# Fitting an antibody to a plasmid stabilization protein

How can a binder cover nonpolar side chains when charged ones lie right beside them? Shielding a leucine from water is generally favorable, but burying an arginine or glutamate is costly unless it finds a polar partner. The largely helical site considered here, on a plasmid stabilization system protein from Alphaproteobacteria, presents this mixture to an antibody Fv.

Target sequence: MRRAKVVYRPEALGDLRQIYLDIADMSKSNVTANRFVKRIMARCRKIGDAPNGGRPRDDLSPGLRIVPFEHSAVIAYHVTEAVEIVNIFYGGRNYEALFRVGDDQ

Starting antibody: VH: QVQLVQSGAEVKKPGASVKVSCKASGYTFTSYIINWMRQAPGQGLEWMGWILPKNGGAKYADKFQGRVTFTLDTSISTAYMELSRLRSDDTAVYYCARGYDEGLDDEEYWGQGTLVTVSS VL: DVVMTQSPLSLPVTLGQPASISCRSSQSIDDEDDLNYLHWYLQKPGQSPQLLIYKISDRASGVPDRFSGSGSGTDFTLKISRVEAEDVGVYYCMQLSLLNFTFGQGTKLEIK

This is the structural model for those sequences.
Amino acid sequence: MRRAKVVYRPEALGDLRQIYLDIADMSKSNVTANRFVKRIMARCRKIGDAPNGGRPRDDLSPGLRIVPFEHSAVIAYHVTEAVEIVNIFYGGRNYEALFRVGDDQ
Amino acid sequence: QVQLVQSGAEVKKPGASVKVSCKASGYTFTSYIINWMRQAPGQGLEWMGWILPKNGGAKYADKFQGRVTFTLDTSISTAYMELSRLRSDDTAVYYCARGYDEGLDDEEYWGQGTLVTVSS
Amino acid sequence: DVVMTQSPLSLPVTLGQPASISCRSSQSIDDEDDLNYLHWYLQKPGQSPQLLIYKISDRASGVPDRFSGSGSGTDFTLKISRVEAEDVGVYYCMQLSLLNFTFGQGTKLEIK
């Protein structure tokens, strides 16, 4: 197989919905928000072309990889039988704290 | 096991509001959207919108925009749907459902439904 | 907004015979690119709806292999190879995207 299948965790789907709501509110345009979310999803699909291409972040979680998107978002994923999108962080937030709290709890 | 348990049937007069609760158990409440649907007697299913339990963001179907509000109490894993300015054609069974997770499995869970009757 | 149109709306079937339900969308549905899917639901008498087929053709857990889904673009079909008494109810197609969900009108399947 040349391309890995890409699947989304529920948390990642929730992230995409929240990004839609935020951009629709900021831009006053559902069309703009929808287009942005579709571009993120297209980037997620492209991870399947080279699953090991993202930056390893085993320091945050075993097997975690990240790719940036348009300087505005970070796509976090694992590679198992498929590319599994774990989260999509928008807005330059310190997303790393999420992974450290989840370690033990 | 995943379970969604809704509040009991209600009888309302036109012009009033109704608030239906949906208590979730058996999963991480904040990880999945809650959808709301309704079904008028003898009629088909109608989607009303969804809410993100993580932080309360909601999207409403155009037909209900301005009359429906979704809220949450995450401390008791409960979602609420409030429909205002009730009319007789709002008589329906109202359902909450935890949505299908397209990426991982084929699981979908529906509440038992709440009959709301609007009559003068 | 996507509009989903089912036919027939009423479907009487002789026990043991095949049945076919059509669903047409006002816009193309492609389950490969946009998190844009077509599902089928069965609502048995007195029950909440239950997922039957997801992503056009995948059977939900516990659904017998006599149920199959197919289609692409704007035209989709649910088939039952041999109708059994337990198959009575109302069948709905549903288009869902990341943001929006739309049901068809429903098809009531009855024996005889």

All structures, and all verdicts on whether binding rises, falls or holds, come from computation rather than measurement. Residues are numbered sequentially along each chain. Each trial mutates the template, meaning the best design so far, and is compared with it.

## 1. Heavy-chain I33P+D101T

Heavy-chain Ile33 rests against target Arg17, and Asp101 against target Pro10. What happens when they become proline and threonine?

Predicted affinity is about the same, and the template stays. Pro33 still meets Arg17, while Thr101 makes no lasting contact and light-chain Lys55 comes near the similarly charged target Lys5. The contact between Asp101 and Pro10 appears dispensable.

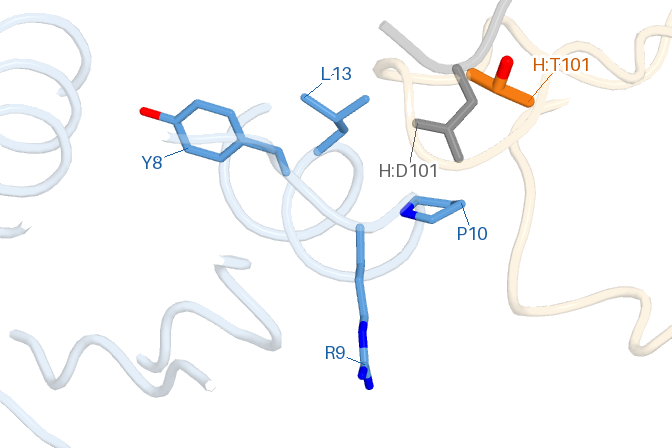
Heavy-chain D101T near target Tyr8, Arg9, Pro10 and Leu13, with the old side chain gray, the new one orange and target residues blue. In every panel, a dashed line is a polar contact in that particular model; a bond that most other predictions lack is treated as absent in the text.

## 2. Heavy-chain I33Y+L52D

Heavy-chain Ile33 touches target Arg17, and Leu52 lies across target Gly14, Arg17 and Gln18. Would an aromatic ring and an acid suit the arginine?

Computed binding goes down sharply. No reliable pose emerges, so the new contacts are unknown. Crowding by tyrosine and loss of leucine's nonpolar surface are both plausible causes.

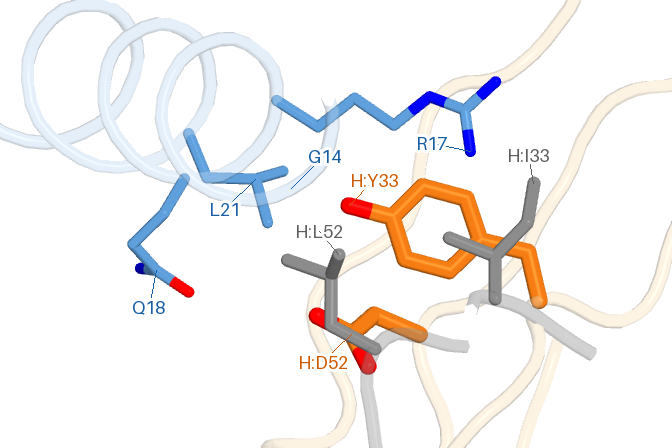
Heavy-chain I33Y+L52D with target Gly14, Arg17, Gln18 and Leu21.

## 3. Heavy-chain W50E

Heavy-chain Trp50 lies against target Arg17 and Leu21. How does a glutamate compare?

The variant is far less likely to bind, by the model, and cannot be placed with confidence. Tryptophan's broad ring probably serves both the arginine and the leucine, whereas a carboxylate offers the leucine little.

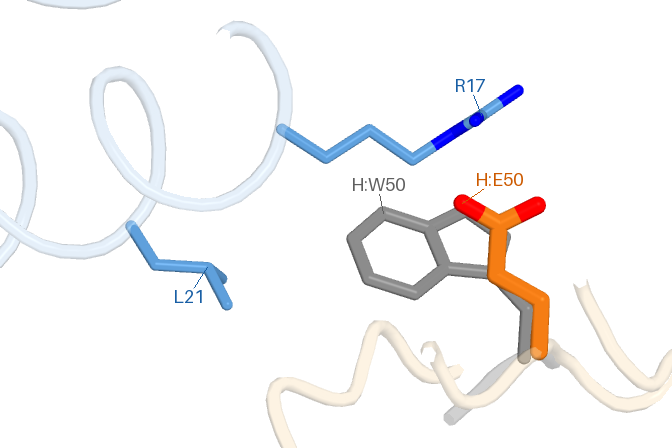
Heavy-chain W50E laid onto the template's pose, with target Arg17 and Leu21.

## 4. Light-chain L35V+L98R

Light-chain Leu35 contacts target Tyr8 and Met41. Leu98 sits against target Leu16 and Arg17, with a backbone hydrogen bond to the latter. What follows from shortening one leucine and making the other an arginine?

Predicted affinity is much lower, and the pose is uncertain. Valine may reach too little of the nonpolar patch, or the added positive charge may repel Arg17; the pair does not separate these effects.

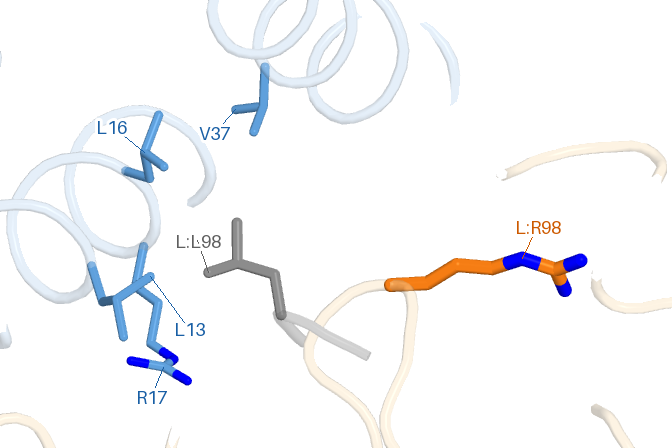
Light-chain L98R laid onto the template's pose, with target Leu13, Leu16, Arg17 and Val37.

## 5. Heavy-chain I33P+L104D

Heavy-chain Ile33 meets target Arg17, while Leu104 touches target Arg9 and Pro10. Does it matter if they become proline and aspartate?

The score puts this variant roughly level with the template, which is retained. Pro33 keeps the Arg17 contact, but Asp104 has no steady partner and heavy-chain Asp101 leaves Pro10. This suggests that packing around Arg9 and Pro10 contributes little.

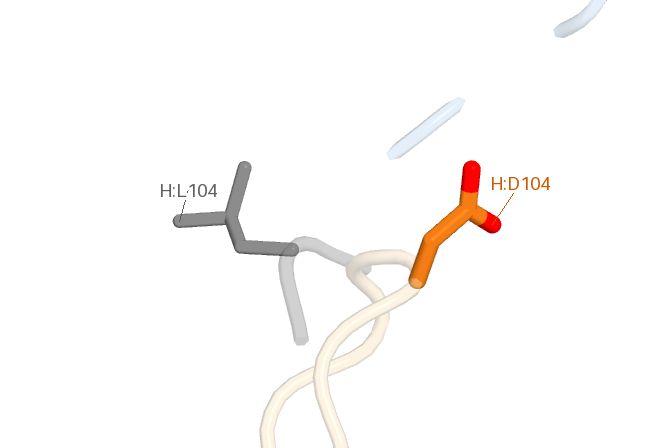
Heavy-chain L104D, with the template laid onto the new pose.

## 6. Heavy-chain K54I + light-chain L98V

Heavy-chain Lys54 has no stable target contact, whereas light-chain Leu98 engages target Leu16 and Arg17. How do isoleucine and valine fare in their places?

The variant is predicted to bind more weakly. Ile54 remains unengaged. Val98 keeps the backbone hydrogen bond to Arg17 but now packs against target Leu16 and Met41. Heavy-chain Asp101 trades target Pro10 for a salt bridge with Arg17, and light-chain Lys55 approaches target Lys5. Reduced packing around Arg17 may be responsible, though neither mutation is tested alone.

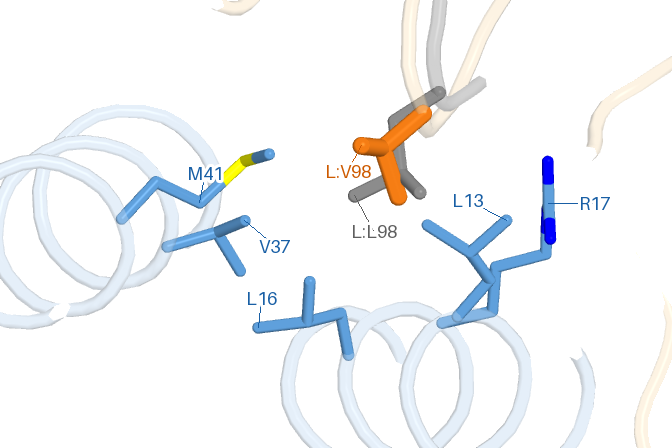
Light-chain L98V with target Leu13, Leu16, Arg17, Val37 and Met41.

## 7. Heavy-chain G57A + light-chain L35I

Heavy-chain Gly57 grazes target Leu21, and light-chain Leu35 rests on target Tyr8 and Met41. What do an added methyl group and a shifted branch do?

Computed binding goes down. Ala57 brushes target Gln18 and Leu21, while Ile35 exchanges Tyr8 for target Leu13. In the heavy chain, Trp50 loses Leu21 and Leu52 loses target Arg17. Either change in shape could be disturbing a close fit.

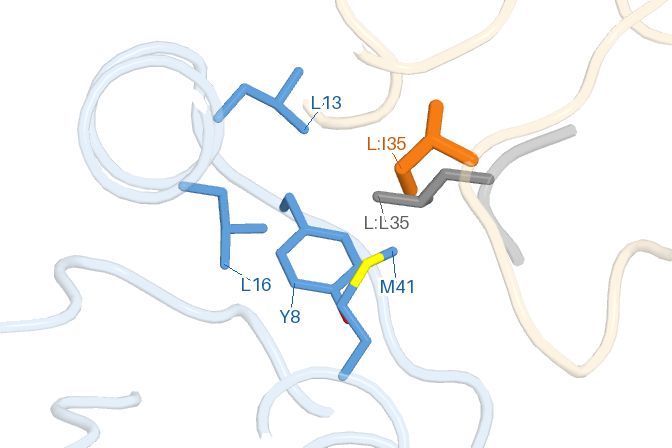
Light-chain L35I with target Tyr8, Leu13, Leu16 and Met41.

## 8. Heavy-chain L52E

Heavy-chain Leu52 spans target Gly14, Arg17 and Gln18. What if it becomes a glutamate, opposite in charge to the arginine?

The result is far inferior by the score. Glu52 does touch Arg17 and form a salt bridge, and heavy-chain Asp101 leaves target Pro10 to form another. However, light-chain Asp33 and Leu98 lose their backbone hydrogen bonds to target Arg45 and Arg17, respectively. The ion pairs probably cannot repay the lost packing and the cost of taking water from an acid.

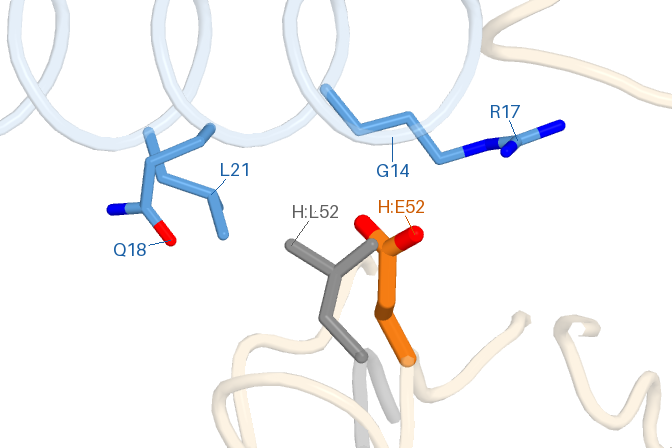
Heavy-chain L52E with target Gly14, Arg17, Gln18 and Leu21.

## 9. Light-chain D34Q

Light-chain Asp34 only skims target Met41 and Arg45. Does a neutral glutamine make a difference?

Predicted affinity hardly moves, so the template stands. Gln34 holds no steady contact, and neighboring Asp33 loses its backbone hydrogen bond to Arg45. That bond seems to be expendable.

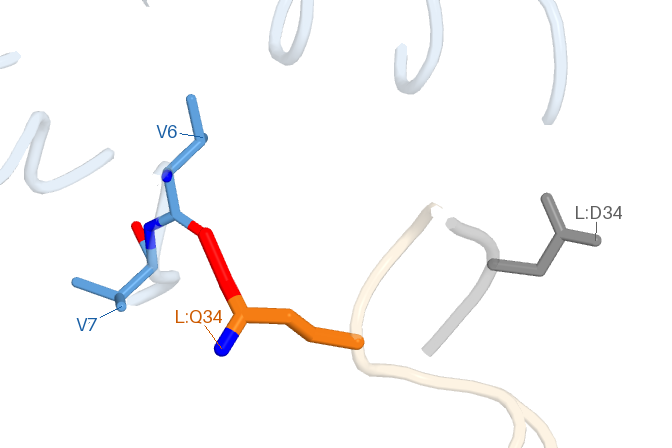
Light-chain D34Q with target Val6 and Val7, the template laid onto the new pose.

## 10. Heavy-chain S31N+L104H

Heavy-chain Ser31 hydrogen-bonds to target Glu11, and Leu104 lies against target Arg9 and Pro10. What comes of asparagine and histidine here?

Computed binding is essentially unchanged, and neither mutation is kept. His104 preserves the packing and adds a hydrogen bond to the backbone of target Tyr8. Asn31 gives up Glu11 and just grazes Pro10, while heavy-chain Leu52 loses target Arg17. Gains and losses may cancel.

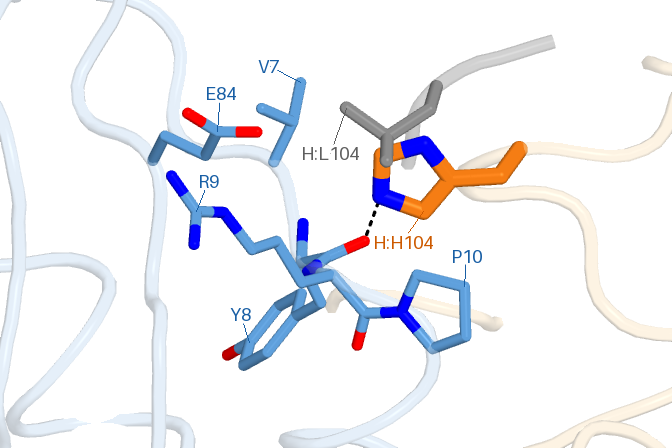
Heavy-chain L104H with target Val7, Tyr8, Arg9, Pro10 and Glu84.

## 11. Heavy-chain I33L+L104W

With heavy-chain Ile33 on target Arg17 and Leu104 on target Arg9 and Pro10, how would a leucine and a much larger tryptophan perform?

The model finds binding about as likely as before, and the template remains. Leu33 touches Arg17, and Trp104 extends its packing to target Glu84, while heavy-chain Asp101 loses Pro10. Extra bulk at position 104 apparently buys little.

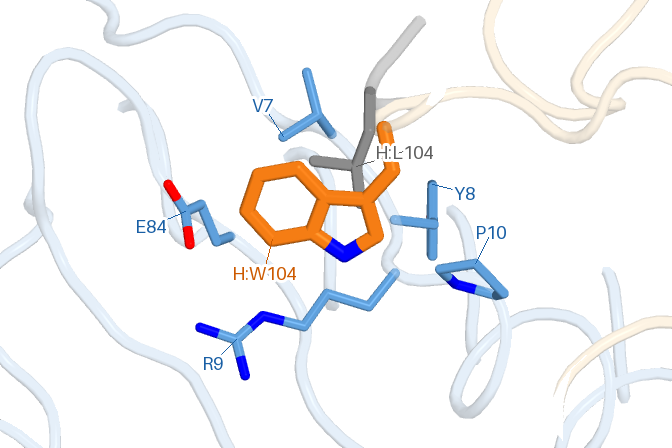
Heavy-chain L104W with target Val7, Tyr8, Arg9, Pro10 and Glu84.

## 12. Heavy-chain E102G

Heavy-chain Glu102 makes glancing contact with target Tyr8 and Leu13. What happens when its side chain is removed?

Predicted affinity is higher, and E102G enters the template. Gly102 only brushes Leu13, while heavy-chain Leu104 gains target Val7 and Asp101 leaves target Pro10. An unpaired acid beside nonpolar residues may have been a burden, or glycine's flexibility may let the loop settle more comfortably.

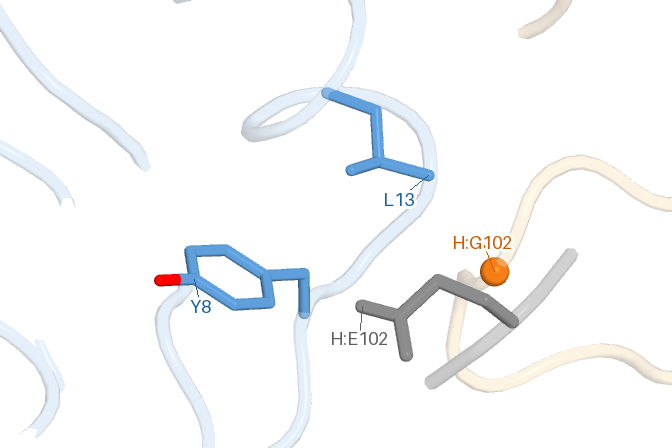
Heavy-chain E102G with target Tyr8 and Leu13.

## 13. Heavy-chain W50Q + light-chain L35M

Heavy-chain Trp50 covers target Arg17 and Leu21, and light-chain Leu35 sits by target Tyr8 and Met41. How do the more flexible glutamine and methionine compare?

This variant is predicted to bind far more weakly, with no trustworthy pose to inspect. Loss of the ring is the natural suspect given trial 3, although methionine may contribute.

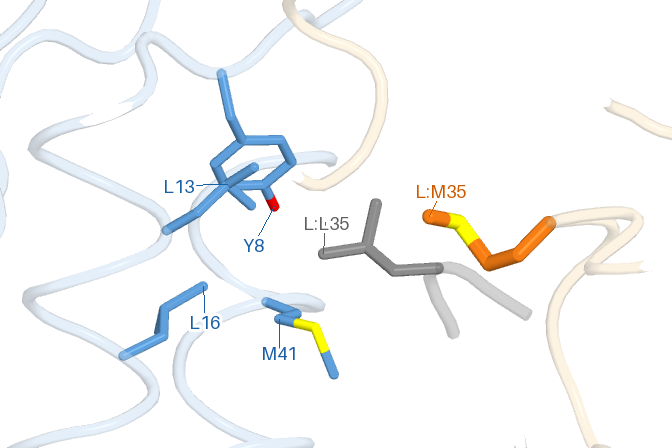
Light-chain L35M laid onto the template's pose, with target Tyr8, Leu13, Leu16 and Met41.

## 14. Heavy-chain G99L + light-chain Y37F

Neither heavy-chain Gly99 nor light-chain Tyr37 consistently touches the target. What is the effect of making both more nonpolar?

Computed binding goes up, and both mutations join the template. Leu99 and Phe37 also lack steady target contacts, so the interface offers no direct explanation. Better packing within the antibody might support its binding loops, but neither mutation can be credited separately.

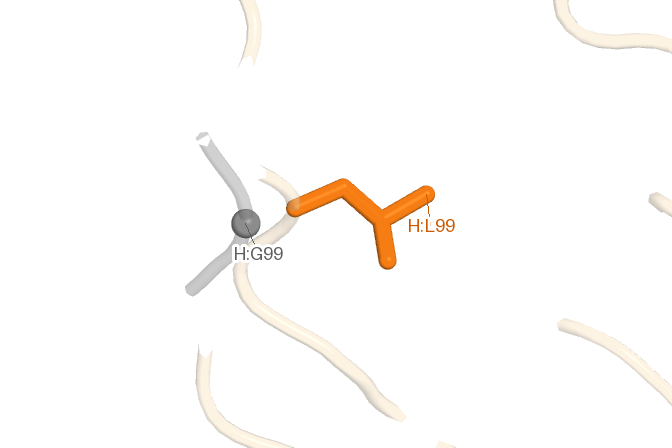
Heavy-chain G99L, with no target residue near enough to be drawn.

## 15. Heavy-chain I33S+D106V

Heavy-chain Ile33 leans on target Arg17, while Asp106 has no regular target partner. What if the first turns polar and the second nonpolar?

The two designs are about equal by the score, leaving the template in place. Ser33 hydrogen-bonds to Arg17, Val106 stays unengaged, and heavy-chain Leu52 loses target Gly14. The new bond may simply offset lost packing.

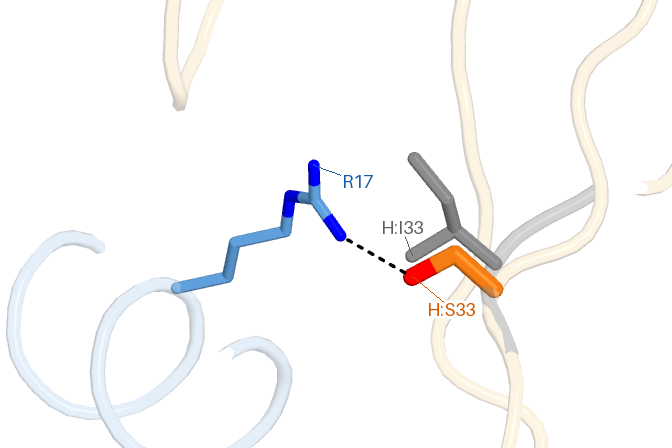
Heavy-chain I33S with target Arg17.

## 16. Heavy-chain I33S

What does serine do alone, replacing the heavy-chain Ile33 that touches target Arg17?

Predicted affinity again holds steady, and the mutation is not adopted. The hydrogen bond to Arg17 returns, as does the separation of heavy-chain Leu52 from target Gly14. D106V therefore seems to have masked neither a gain nor a loss.

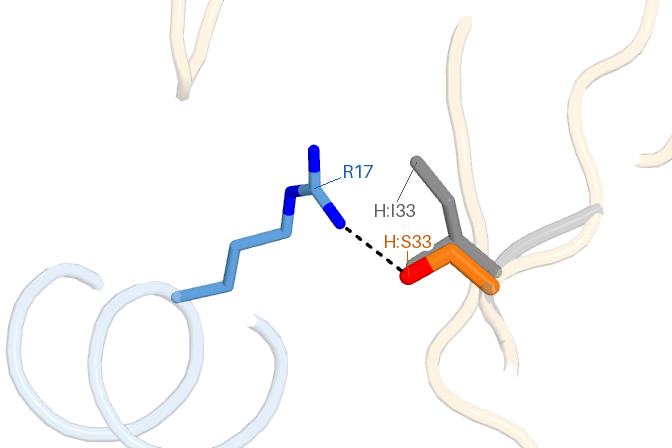
Heavy-chain I33S beside target Arg17.

## 17. Heavy-chain L52E

In the current template, heavy-chain Leu52 rests on target Gly14 and Gln18. How does glutamate fare in this setting?

By the model, the variant is much less likely to bind. Glu52 forms a salt bridge with target Arg17, but heavy-chain Trp50, Lys59 and Leu104 lose target Leu21, Tyr20 and Glu84, respectively. As in trial 8, accommodating the acid seems to disturb the wider interface.

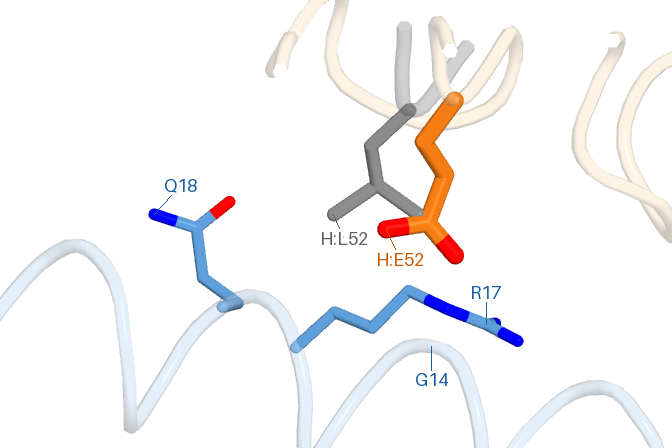
Heavy-chain L52E with target Gly14, Arg17 and Gln18.

## 18. Heavy-chain I33S+N55T

Heavy-chain Ile33 contacts target Arg17, and Asn55 hydrogen-bonds to target Gln18. What results from putting a small hydroxyl-bearing residue at each?

The variant is predicted to bind more tightly and becomes the template. Ser33 hydrogen-bonds to Arg17, while Thr55 both hydrogen-bonds to Gln18 and packs against it. Heavy-chain Ser31 adds packing with target Glu11, although Leu52 loses target Gly14 and Leu104 loses target Arg9. Since I33S alone is neutral, N55T probably supplies the gain, at least alongside serine, perhaps through threonine's methyl group.

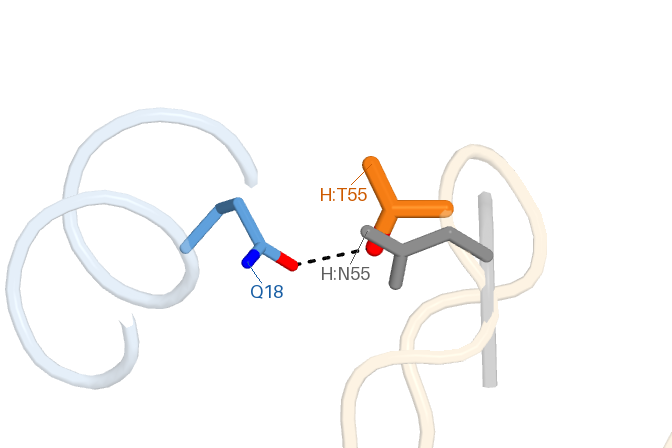
Heavy-chain N55T with target Gln18.

## What the target wants from a binder

The best design overall carries heavy-chain I33S+N55T+G99L+E102G and light-chain Y37F. Its predicted affinity is far higher than the starting antibody's, and its interface is modelled with confidence.

Final sequence: VH: QVQLVQSGAEVKKPGASVKVSCKASGYTFTSYSINWMRQAPGQGLEWMGWILPKTGGAKYADKFQGRVTFTLDTSISTAYMELSRLRSDDTAVYYCARLYDGGLDDEEYWGQGTLVTVSS VL: DVVMTQSPLSLPVTLGQPASISCRSSQSIDDEDDLNFLHWYLQKPGQSPQLLIYKISDRASGVPDRFSGSGSGTDFTLKISRVEAEDVGVYYCMQLSLLNFTFGQGTKLEIK

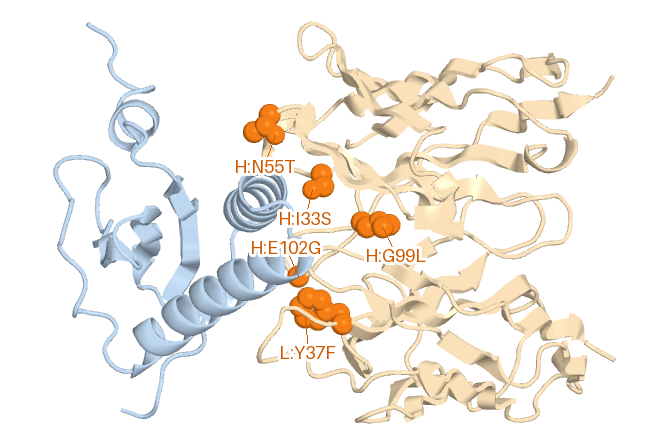
The final complex, with the target pale blue, the antibody pale orange and side chains that differ from the start as orange spheres.

The predictions favor surrounding target Arg17 with both nonpolar surface and well-placed polar partners. Heavy-chain Trp50 and Leu52 and light-chain Leu98 supply the packing, while heavy-chain Ser33 offers a hydrogen bond and Asp101 a salt bridge. Light-chain Leu35 covers target Tyr8, Leu13 and Met41, and light-chain Leu99 joins heavy-chain Lys59 against target Tyr20.

In the heavy chain, they favor a broad aromatic ring at 50, leucine at 52, threonine at 55 and glycine over glutamate at 102. Heavy-chain Leu99 and light-chain Phe37 are favored as a pair. Heavy-chain position 33 accepts isoleucine, leucine, proline or serine, and 104 tolerates widely different side chains.

They argue most clearly against acids at heavy-chain 50 and 52, even where a salt bridge forms. Light-chain 35 and 98 are best left as leucine, though that evidence comes only from paired mutations. Around this arginine, the predictions favor preserving nonpolar packing over trading it for an opposite charge.